# Mutating a nanobody against ribosomal protein uS8

The target is small ribosomal subunit protein uS8 from Candidatus Daviesbacteria.

Target sequence: MVMDTIGDLLIRIKNSYMARRGETEALYSKMALKICELLVNEGYIASCEKKDHKIKIVLKYDSSGSSMSRGEPAITGVKRISKPGRRVYKSKNLLPYVFEGMGVAIISTPKGIMTDKKARKEGVGGEVVAHVW

Starting nanobody, numbered sequentially along the chain: QVQLVESGGGLVRTGGSLRLSCAASGSTVTRLVAKWYRQAPGLQREWIATINEEGEVAYASSVEGRFTGSRENEETVYLYLNNLEPEDTAVYYCEVLIEETWRRYWGQGTQVTVSS

Predicted complex (target, then binder):
């Protein structure tokens, strides 16, 4: 059975938000941790920390000044785009936009894991790992 | 092309129930997520519930236990409002996220009025 550690990470985060959990855990990998760190920087989770073979993830709910959200989970949905056995690559000019910029695409590039917005700014393309919104 | 229709609002007495519906239609429609919001006069819009494509629902604490969301199919979701109170009086809005367009759509709202 082939594991998709990144797919499992994203689904676990989504499911934990839907269950209104305060935190969750996922299997550690170098790429999984980098994705979690990206999610922290983009405001989709509160924090993350490697703990042995897992990543401890603290979820974030919107409790501040937004007129459209009060206590709403920071992530509405995720979609795994590039999968083991079915990779998806896009050049810098073909990088996706997620919900008119309301979400992000996670791009794996030679310069590291970054958002679609940062990848366009850096002038690089890469593997489209997932959409988060 | 995508048309979003909200319905099911009305006038109901305290303790009553209503079923709101939110339907998205077009030539090819796959709804990723539906969200329910409400806005009472003079108040900020309040998130009520999110219904994902699998039919799982997250609720705001203000309505948990009284409101129930469900997905009928890829095009239609419901919000059952039970044990309604005057404080639930508001315009209820549905926001849907559509995969084919990667866009968000809102309806015009449906009025819910709860009398004493």
């Amino acid at each position: 059975m082939v594991m998709d550690t990144i797919g499992d990470l994203l689904i676990r985060i989504k499911n934990s938000y839907m269950a209104r959990r305060g935190e969750t855990e996922a299997l550690y990998s170098k790429m999984a941790l980098k994705i979690c760190e990206l999610l922290v920087n983009e405001g989709y989770i509160a924090s993350c920390e490697k703990k042995d073979h897992k990543i401890k993830i603290v979820l974030k709910y919107d409790s501040s000044g937004s007129s459209m959200s009060r206590g709403e989970p920071a992530i509405t949905g995720v979609k795994r785009i590039s999968k083991p056995g079915r990779r998806v690559y896009k050049s810098k000019n073909l990088l996706p936009y997620v919900f008119e910029g309301m979400g992000v695409a996670i791009i794996s590039t030679p310069k590291g894991i970054m958002t679609d917005k940062k990848a366009r700014k850096e002038g690089v393309g890469g593997e489209v790992v997932a959409h988060v919104w | 092309q995508v048309q979003l229709v909200e319905s099911g609002g009305g006038l109901v007495r305290t303790g009553g129930s209503l079923r709101l519906s939110c339907a998205a239609s077009g030539s090819t429609v796959t709804r990723l997520v539906a969200k329910w919001y409400r806005q009472a006069p003079g108040l900020q819009r309040e998130w009520i519930a999110t219904i994902n494509e699998e039919g799982e629902v997250a609720y705001a604490s203000s309505v948990e236990g009284r409101f129930t969301g469900s997905r009928e199919n890829e095009e239609t979701v419901y919000l059952y409002l039970n044990n309604l109170e005057p404080e639930d009086t508001a315009v209820y809005y549905c926001e849907v996220l559509i995969e084919e367009t990667w866009r968000r759509y809102w309806g015009q709202g449906t009025q819910v009025t709860v009398s004493s």

All structures and effects on binding are computed, not measured, and reflect how a structure prediction model judges the interface.

## 1. Val57→Ala/Glu99→Lys

Carrying Val57→Ala/Glu99→Lys, the binder is predicted to attach far less firmly than its parent, the starting design. In the parent, Val57 in CDR2 only grazes target Met18, while Glu99 in CDR3 forms a salt bridge with target Lys79. The mutant has no reliable pose. Placing one lysine opposite another is a plausible cause, though the smaller residue at 57 may contribute.

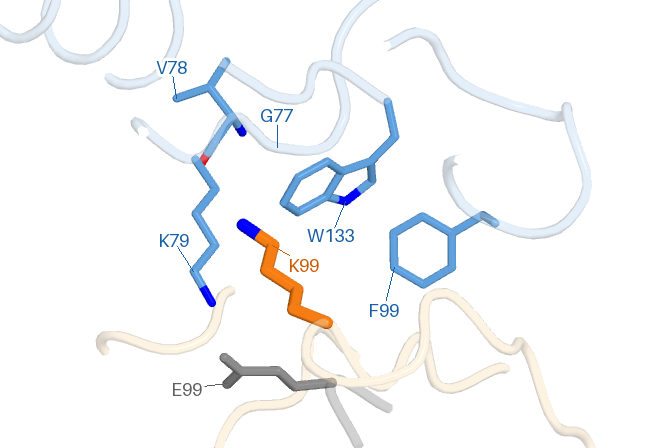
Glu99→Lys laid onto the parent's pose near target Lys79, Phe99 and Trp133, with the old side chain gray, the new one orange and target residues blue. Only one of the repeated predictions is pictured each time, with dashes for its possible hydrogen bonds; the description keeps to bonds found in a majority of the models.

## 2. Glu56→Met/Arg103→Ala

Glu56→Met/Arg103→Ala is a predicted gain for binding. In CDR2, Glu56 merely brushes target Asn15 and Met18, whereas methionine packs against Met18, a natural partner for a flexible nonpolar chain. In CDR3, Ala103 gives up the salt bridge to target Glu100. Elsewhere, binder Glu53 pairs with target Lys14, and binder Glu99 and Arg104 settle against target Trp133 and Phe99, respectively. The new packing may outweigh the lost bridge. This mutant becomes the parent.

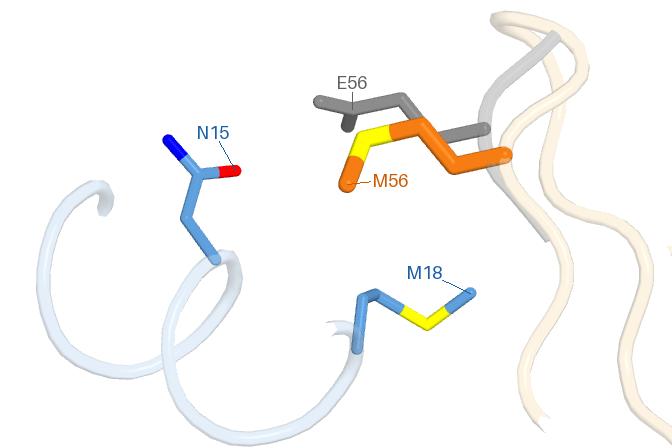
Glu56→Met beside target Asn15 and Met18.

## 3. Thr50→Ile/Ala58→Val/Trp102→Phe

Should the binder carry Thr50→Ile/Ala58→Val/Trp102→Phe, its predicted affinity will fall steeply. In the parent's CDR2, Thr50 skims target Met18, and Ala58 fits against target Met18 and Arg20. Trp102 in CDR3 covers target Val98, Phe99, His131 and Trp133. No dependable pose emerges for the mutant, so crowding in CDR2 cannot be distinguished from the effect of a smaller ring in CDR3.

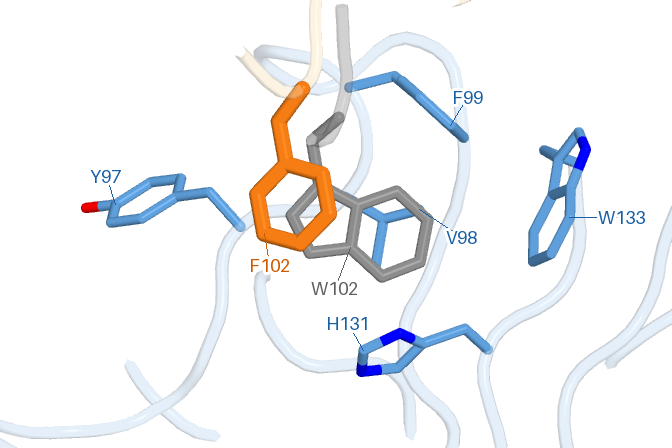
Trp102→Phe among target Val98, Phe99, His131 and Trp133.

## 4. Thr28→Ile/Glu53→Ile

With Thr28→Ile/Glu53→Ile, the binder is expected to hold the target much more loosely. Thr28 in CDR1 has no lasting target contact, but Glu53 in CDR2 forms a salt bridge with target Lys14. The mutant cannot be placed with confidence. Isoleucine offers the lysine no countercharge, which makes position 53 the likelier culprit.

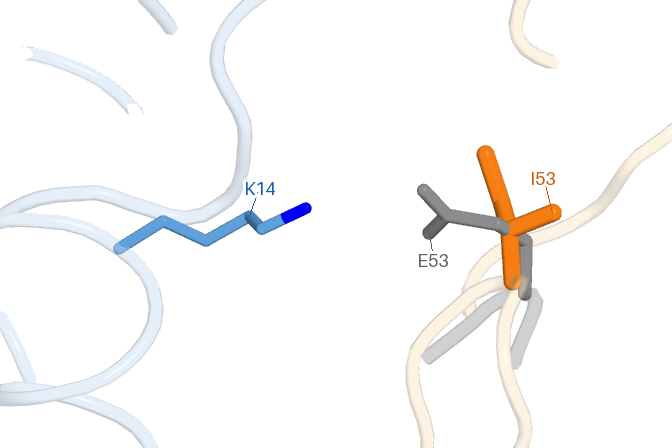
Glu53→Ile beside target Lys14.

## 5. Glu54→Trp/Ala58→Trp

Glu54→Trp/Ala58→Trp is a computed loss for binding, and the binder docks differently. Position 54 in CDR2 trades a glancing contact with target Lys14 for packing on target Gly22, Glu23 and Val58. Trp58 stays against target Arg20 but leaves Met18, reaching Tyr61 and hydrogen-bonding to the Gly71 backbone. The large rings find new partners, apparently at the price of a better overall fit.

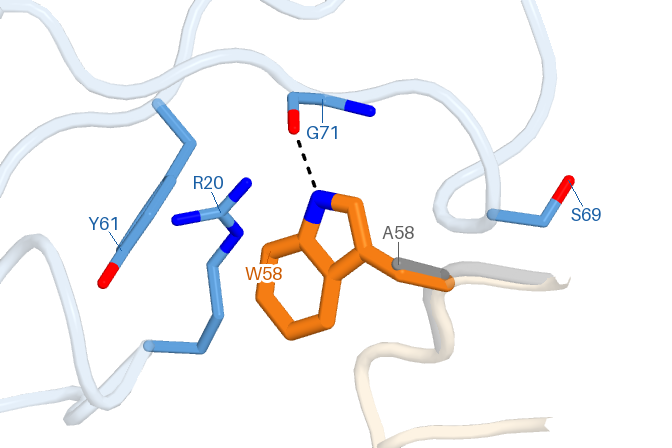
Ala58→Trp near target Arg20, Tyr61 and Gly71, with the parent laid onto the mutant's pose.

## 6. Val57→Ile/Glu99→Gln/Trp102→Tyr

Should the binder carry Val57→Ile/Glu99→Gln/Trp102→Tyr, its affinity is predicted to rise. Ile57, like valine, hardly meets target Met18. Gln99 loses the salt bridge to target Lys79 but still rests on target Trp133, so that bridge seems dispensable. Tyr102 keeps the packing on target Val98, Phe99, His131 and Trp133 and adds a hydrogen bond to His131. A ring with a polar tip may suit this partly polar patch, although no mutation is tested alone. This mutant is the new parent.

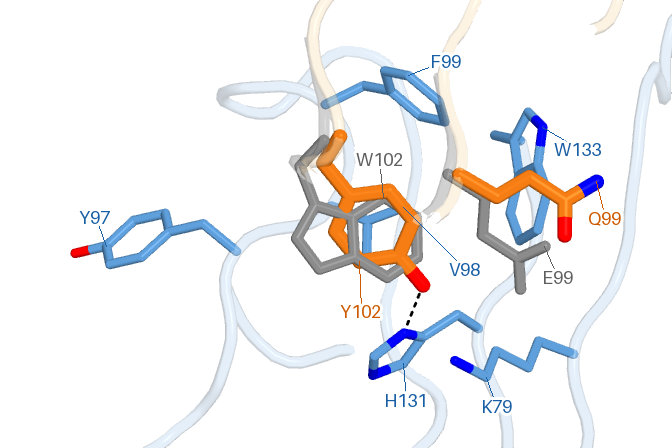
Trp102→Tyr and Glu99→Gln near target Lys79, Phe99, His131 and Trp133.

## 7. Lys35→Ile/Ile57→Leu/Leu97→Ile

Carrying Lys35→Ile/Ile57→Leu/Leu97→Ile, the binder is modelled as attaching far less firmly. The parent's Lys35 in CDR1 forms a salt bridge with target Glu72 and both packs against and hydrogen-bonds to target Thr76. Ile57 is peripheral, and Leu97 in CDR3 lies on target Phe99. The mutant finds no convincing pose. Removing the lysine's charge is the most drastic change, though branching closer to the backbone at 97 could also disturb packing.

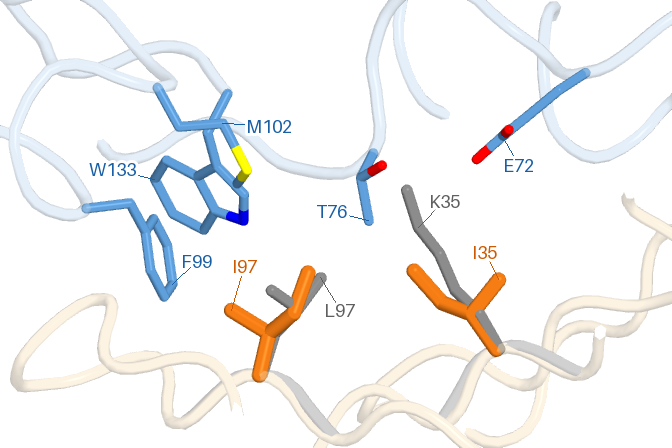
Lys35→Ile and Leu97→Ile laid onto the parent's pose near target Glu72, Thr76 and Phe99.

## 8. Tyr59→Phe/Ala103→Ile

Tyr59→Phe/Ala103→Ile is a large predicted loss for binding. The backbone of Tyr59 in CDR2 hydrogen-bonds to target Arg20, while Phe59 only brushes that residue. Since phenylalanine has the same backbone, the effect is presumably indirect. Ile103 makes no more of target Phe99 than alanine does. These small changes do not explain so large a drop.

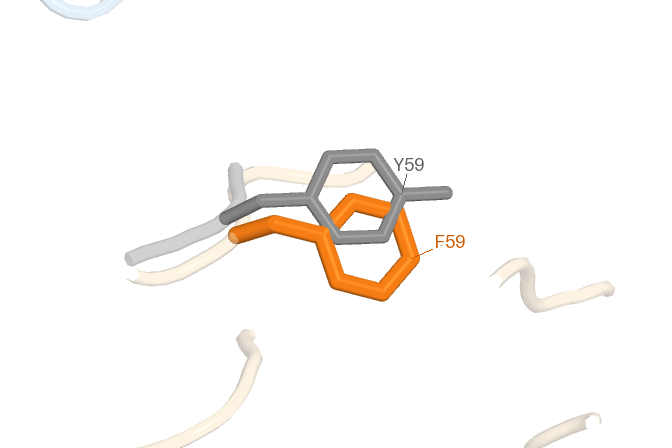
Tyr59→Phe, with no target residue close enough to be drawn.

## 9. Asn52→Asp/Tyr102→Trp

Should the binder carry Asn52→Asp/Tyr102→Trp, its computed affinity will drop sharply. Asp52 in CDR2 keeps the packing on target Met18 and gains a salt bridge to target Lys14, but the pose shifts and binder Glu53 loses its own bridge to that lysine. Trp102 retains target Val98 and His131 while losing Phe99, Trp133 and the hydrogen bond. The added acid seems only to replace an existing pairing, leaving the CDR3 losses uncompensated.

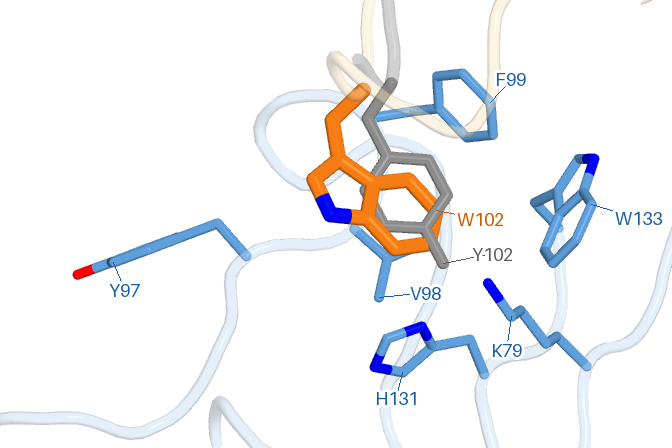
Tyr102→Trp near target Val98, Phe99, His131 and Trp133.

## 10. Thr50→Trp/Tyr102→Trp

Bearing Thr50→Trp/Tyr102→Trp, the binder is expected to attach much more weakly. The parent's Thr50 lightly touches target Met18 and Thr76, and the mutant yields no trustworthy pose. Trp102 lacks the hydroxyl available to target His131, but earlier parents accommodate it. Suspicion therefore leans toward the bulky ring at 50.

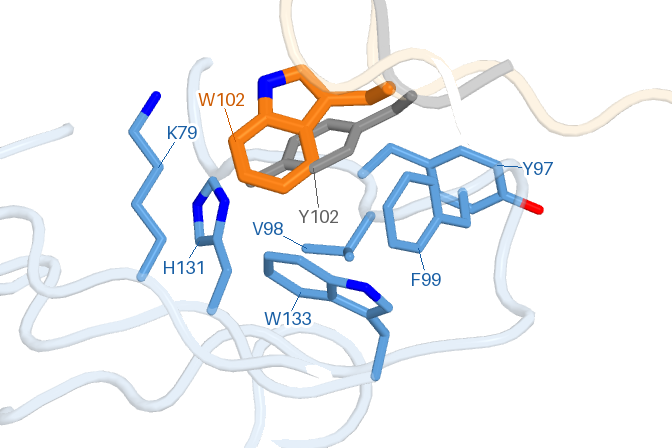
Tyr102→Trp beside target Tyr97, Phe99, His131 and Trp133.

## 11. Thr28→Ile/Met56→Glu/Tyr102→Trp

Thr28→Ile/Met56→Glu/Tyr102→Trp is predicted to cost a great deal of binding. Thr28 still lacks a steady partner, but the other mutations remove the methionine that packs on target Asn15 and Met18 and the tyrosine that bonds to target His131. No pose is reliable. The result fits a useful role for Met56 and Tyr102 without separating them, and Ile28 cannot be cleared.

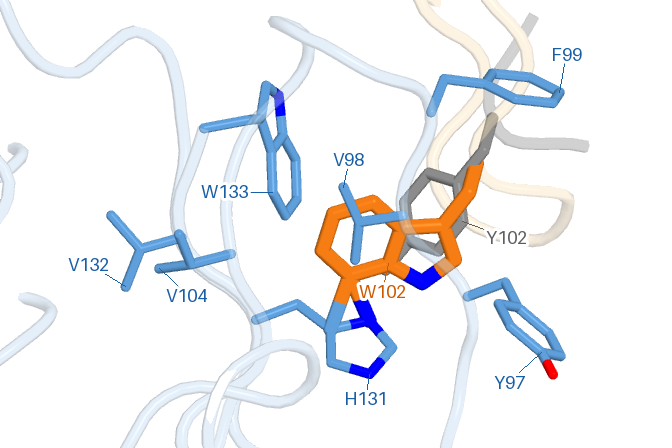
Tyr102→Trp near target Val98, Phe99, Val104, His131 and Trp133.

## 12. Glu54→Gln/Tyr102→Val

Should the binder carry Glu54→Gln/Tyr102→Val, its modelled affinity will fall markedly. In this parent, Glu54 forms a salt bridge with target Lys14, which neutral glutamine cannot reproduce. Valine has neither the breadth of Tyr102 nor its hydroxyl for target His131. The mutant's placement is uncertain, perhaps because both CDR2 and CDR3 lose a hold.

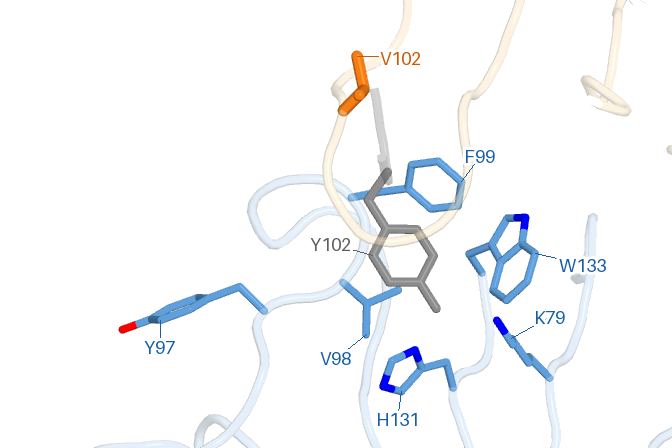
Tyr102→Val among target Val98, Phe99, His131 and Trp133.

## 13. Arg31→Ile/Ala103→Arg

Carrying Arg31→Ile/Ala103→Arg, the binder is predicted to attach more firmly. Position 31 in CDR1 makes no steady contact before or after, while Arg103 restores the salt bridge to target Glu100. The pose shifts: binder Val33 and Thr50 pack on target Thr76, and binder Asn52 hydrogen-bonds to its backbone. Binder Lys35 lets go of Thr76, and binder Glu53 of target Lys14. The bridge and the new seating may both help, as may Ile31 indirectly. This mutant takes over as parent.

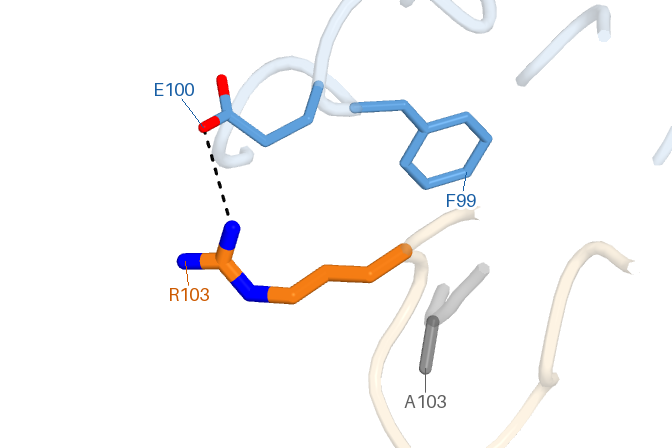
Ala103→Arg beside target Phe99 and Glu100.

## 14. Asn52→Lys/Tyr59→His/Leu97→Ala

Asn52→Lys/Tyr59→His/Leu97→Ala is a heavy computed loss for binding. The parent's Asn52 packs on target Met18 and Thr76 and bonds to the Thr76 backbone. Leu97 now lies against target Met102 and Trp133, and Tyr59 only skims target Arg20. The mutant has no credible pose. Lysine would bring a positive charge near target Lys14, and alanine would probably leave a gap in the nonpolar packing.

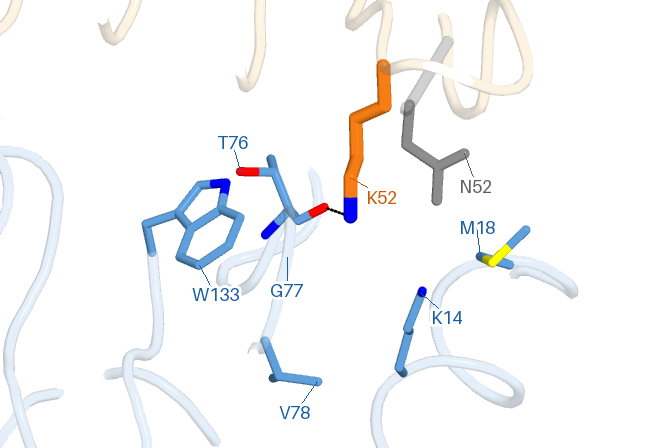
Asn52→Lys near target Lys14, Met18 and Thr76.

## 15. Thr50→Tyr/Glu54→Gln/Tyr102→Ile

Should the binder carry Thr50→Tyr/Glu54→Gln/Tyr102→Ile, its affinity is expected to fall greatly. In the parent, Thr50 sits against target Thr76, Glu54 pairs with target Lys14, and Tyr102 packs on target Phe99. The mutant again resists confident placement. Crowding at 50, lost charge at 54 and the missing ring at 102 are all possible causes.

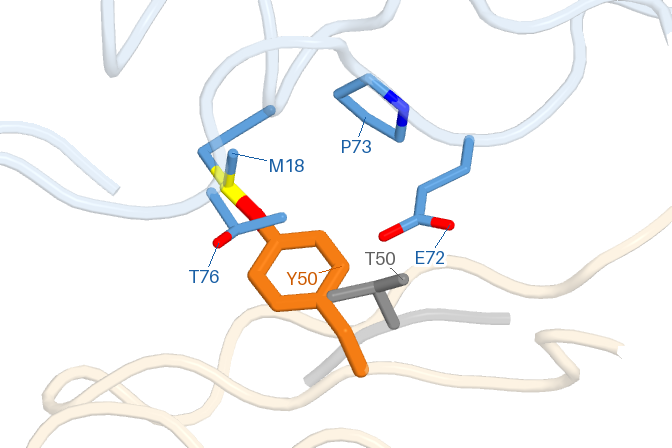
Thr50→Tyr near target Met18, Glu72, Pro73 and Thr76.

## 16. Ala58→Val/Arg103→Tyr

With Ala58→Val/Arg103→Tyr, the predicted grip on the target is far weaker. Val58 meets the same target residues as alanine: Met18, Arg20 and Pro73. Tyr103 packs on target Glu100 but cannot form a salt bridge. Elsewhere, binder Tyr37 stops packing on target Glu72, and binder Asn52 loses both target Met18 and its bond to the Thr76 backbone. Earlier parents manage without Arg103, so valine may be wedging the neighboring surfaces apart.

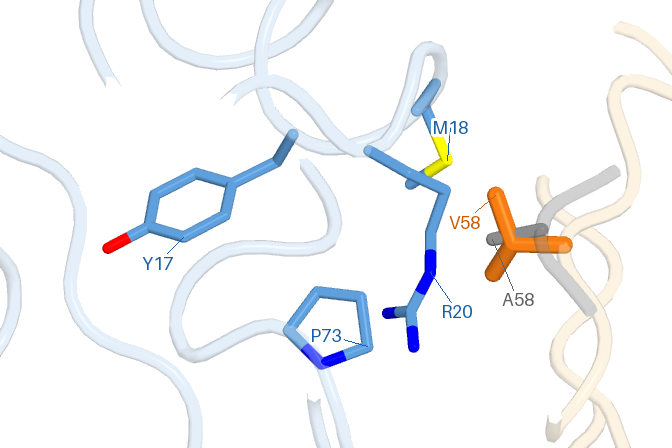
Ala58→Val among target Tyr17, Met18, Arg20 and Pro73.

## 17. Val33→Tyr/Tyr102→Val

Val33→Tyr/Tyr102→Val is a severe predicted loss for binding. The parent's Val33 in CDR1 rests on target Thr76, and Tyr102 on target Phe99. No secure pose is found for the mutant. Tyrosine may be too large at 33 and valine too small at 102, but their effects are not separated.

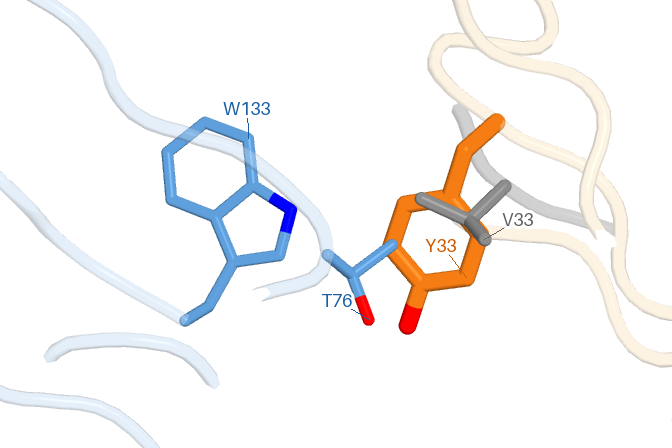
Val33→Tyr beside target Thr76 and Trp133.

## What the target asks of a binder

Mutant 13 is the best design, differing from the start by Arg31→Ile/Glu56→Met/Val57→Ile/Glu99→Gln/Trp102→Tyr. It is predicted to bind far better than the start, with moderate confidence in its modelled interface.

Final sequence: QVQLVESGGGLVRTGGSLRLSCAASGSTVTILVAKWYRQAPGLQREWIATINEEGMIAYASSVEGRFTGSRENEETVYLYLNNLEPEDTAVYYCEVLIQETYRRYWGQGTQVTVSS

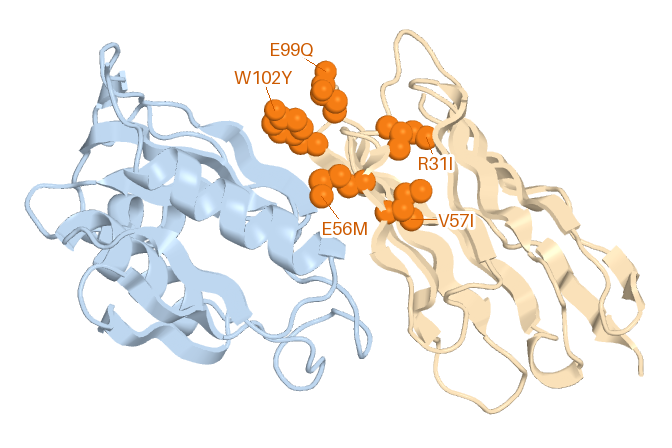
The final complex, with the target pale blue, the binder pale orange and side chains that differ from the start as orange spheres.

Every mutant combines mutations, so preferences at single positions remain inferences. Around the target's helical Asn15 and Met18, the predictions favor a flexible nonpolar Met56, with a small Ala58 against target Met18, Arg20 and Pro73. At target Thr76, on a strand, they favor compact Val33 and Thr50 and a neutral Asn52 that can bond to the backbone.

In CDR3, they favor Leu97 against target Met102 and Trp133, and an aromatic residue at 102, preferably tyrosine, against target Phe99. Binder Leu32, Tyr37, Trp47 and Arg104, never mutated here, add contacts with target Trp133, Glu72, the loop around Pro73, and Met102, respectively.

The favored design also matches charges: binder Lys35 with target Glu72, binder Glu54 with target Lys14, and binder Arg103 with target Glu100, although alanine is tolerated at 103 in earlier parents.

The predictions argue against larger side chains at binder positions 33, 50 and 58, aliphatic ones at 102, a charge at 52, lysine at 99, and removing the charge at 35 or 54. New contacts appear to help only when the rest of the interface stays well seated.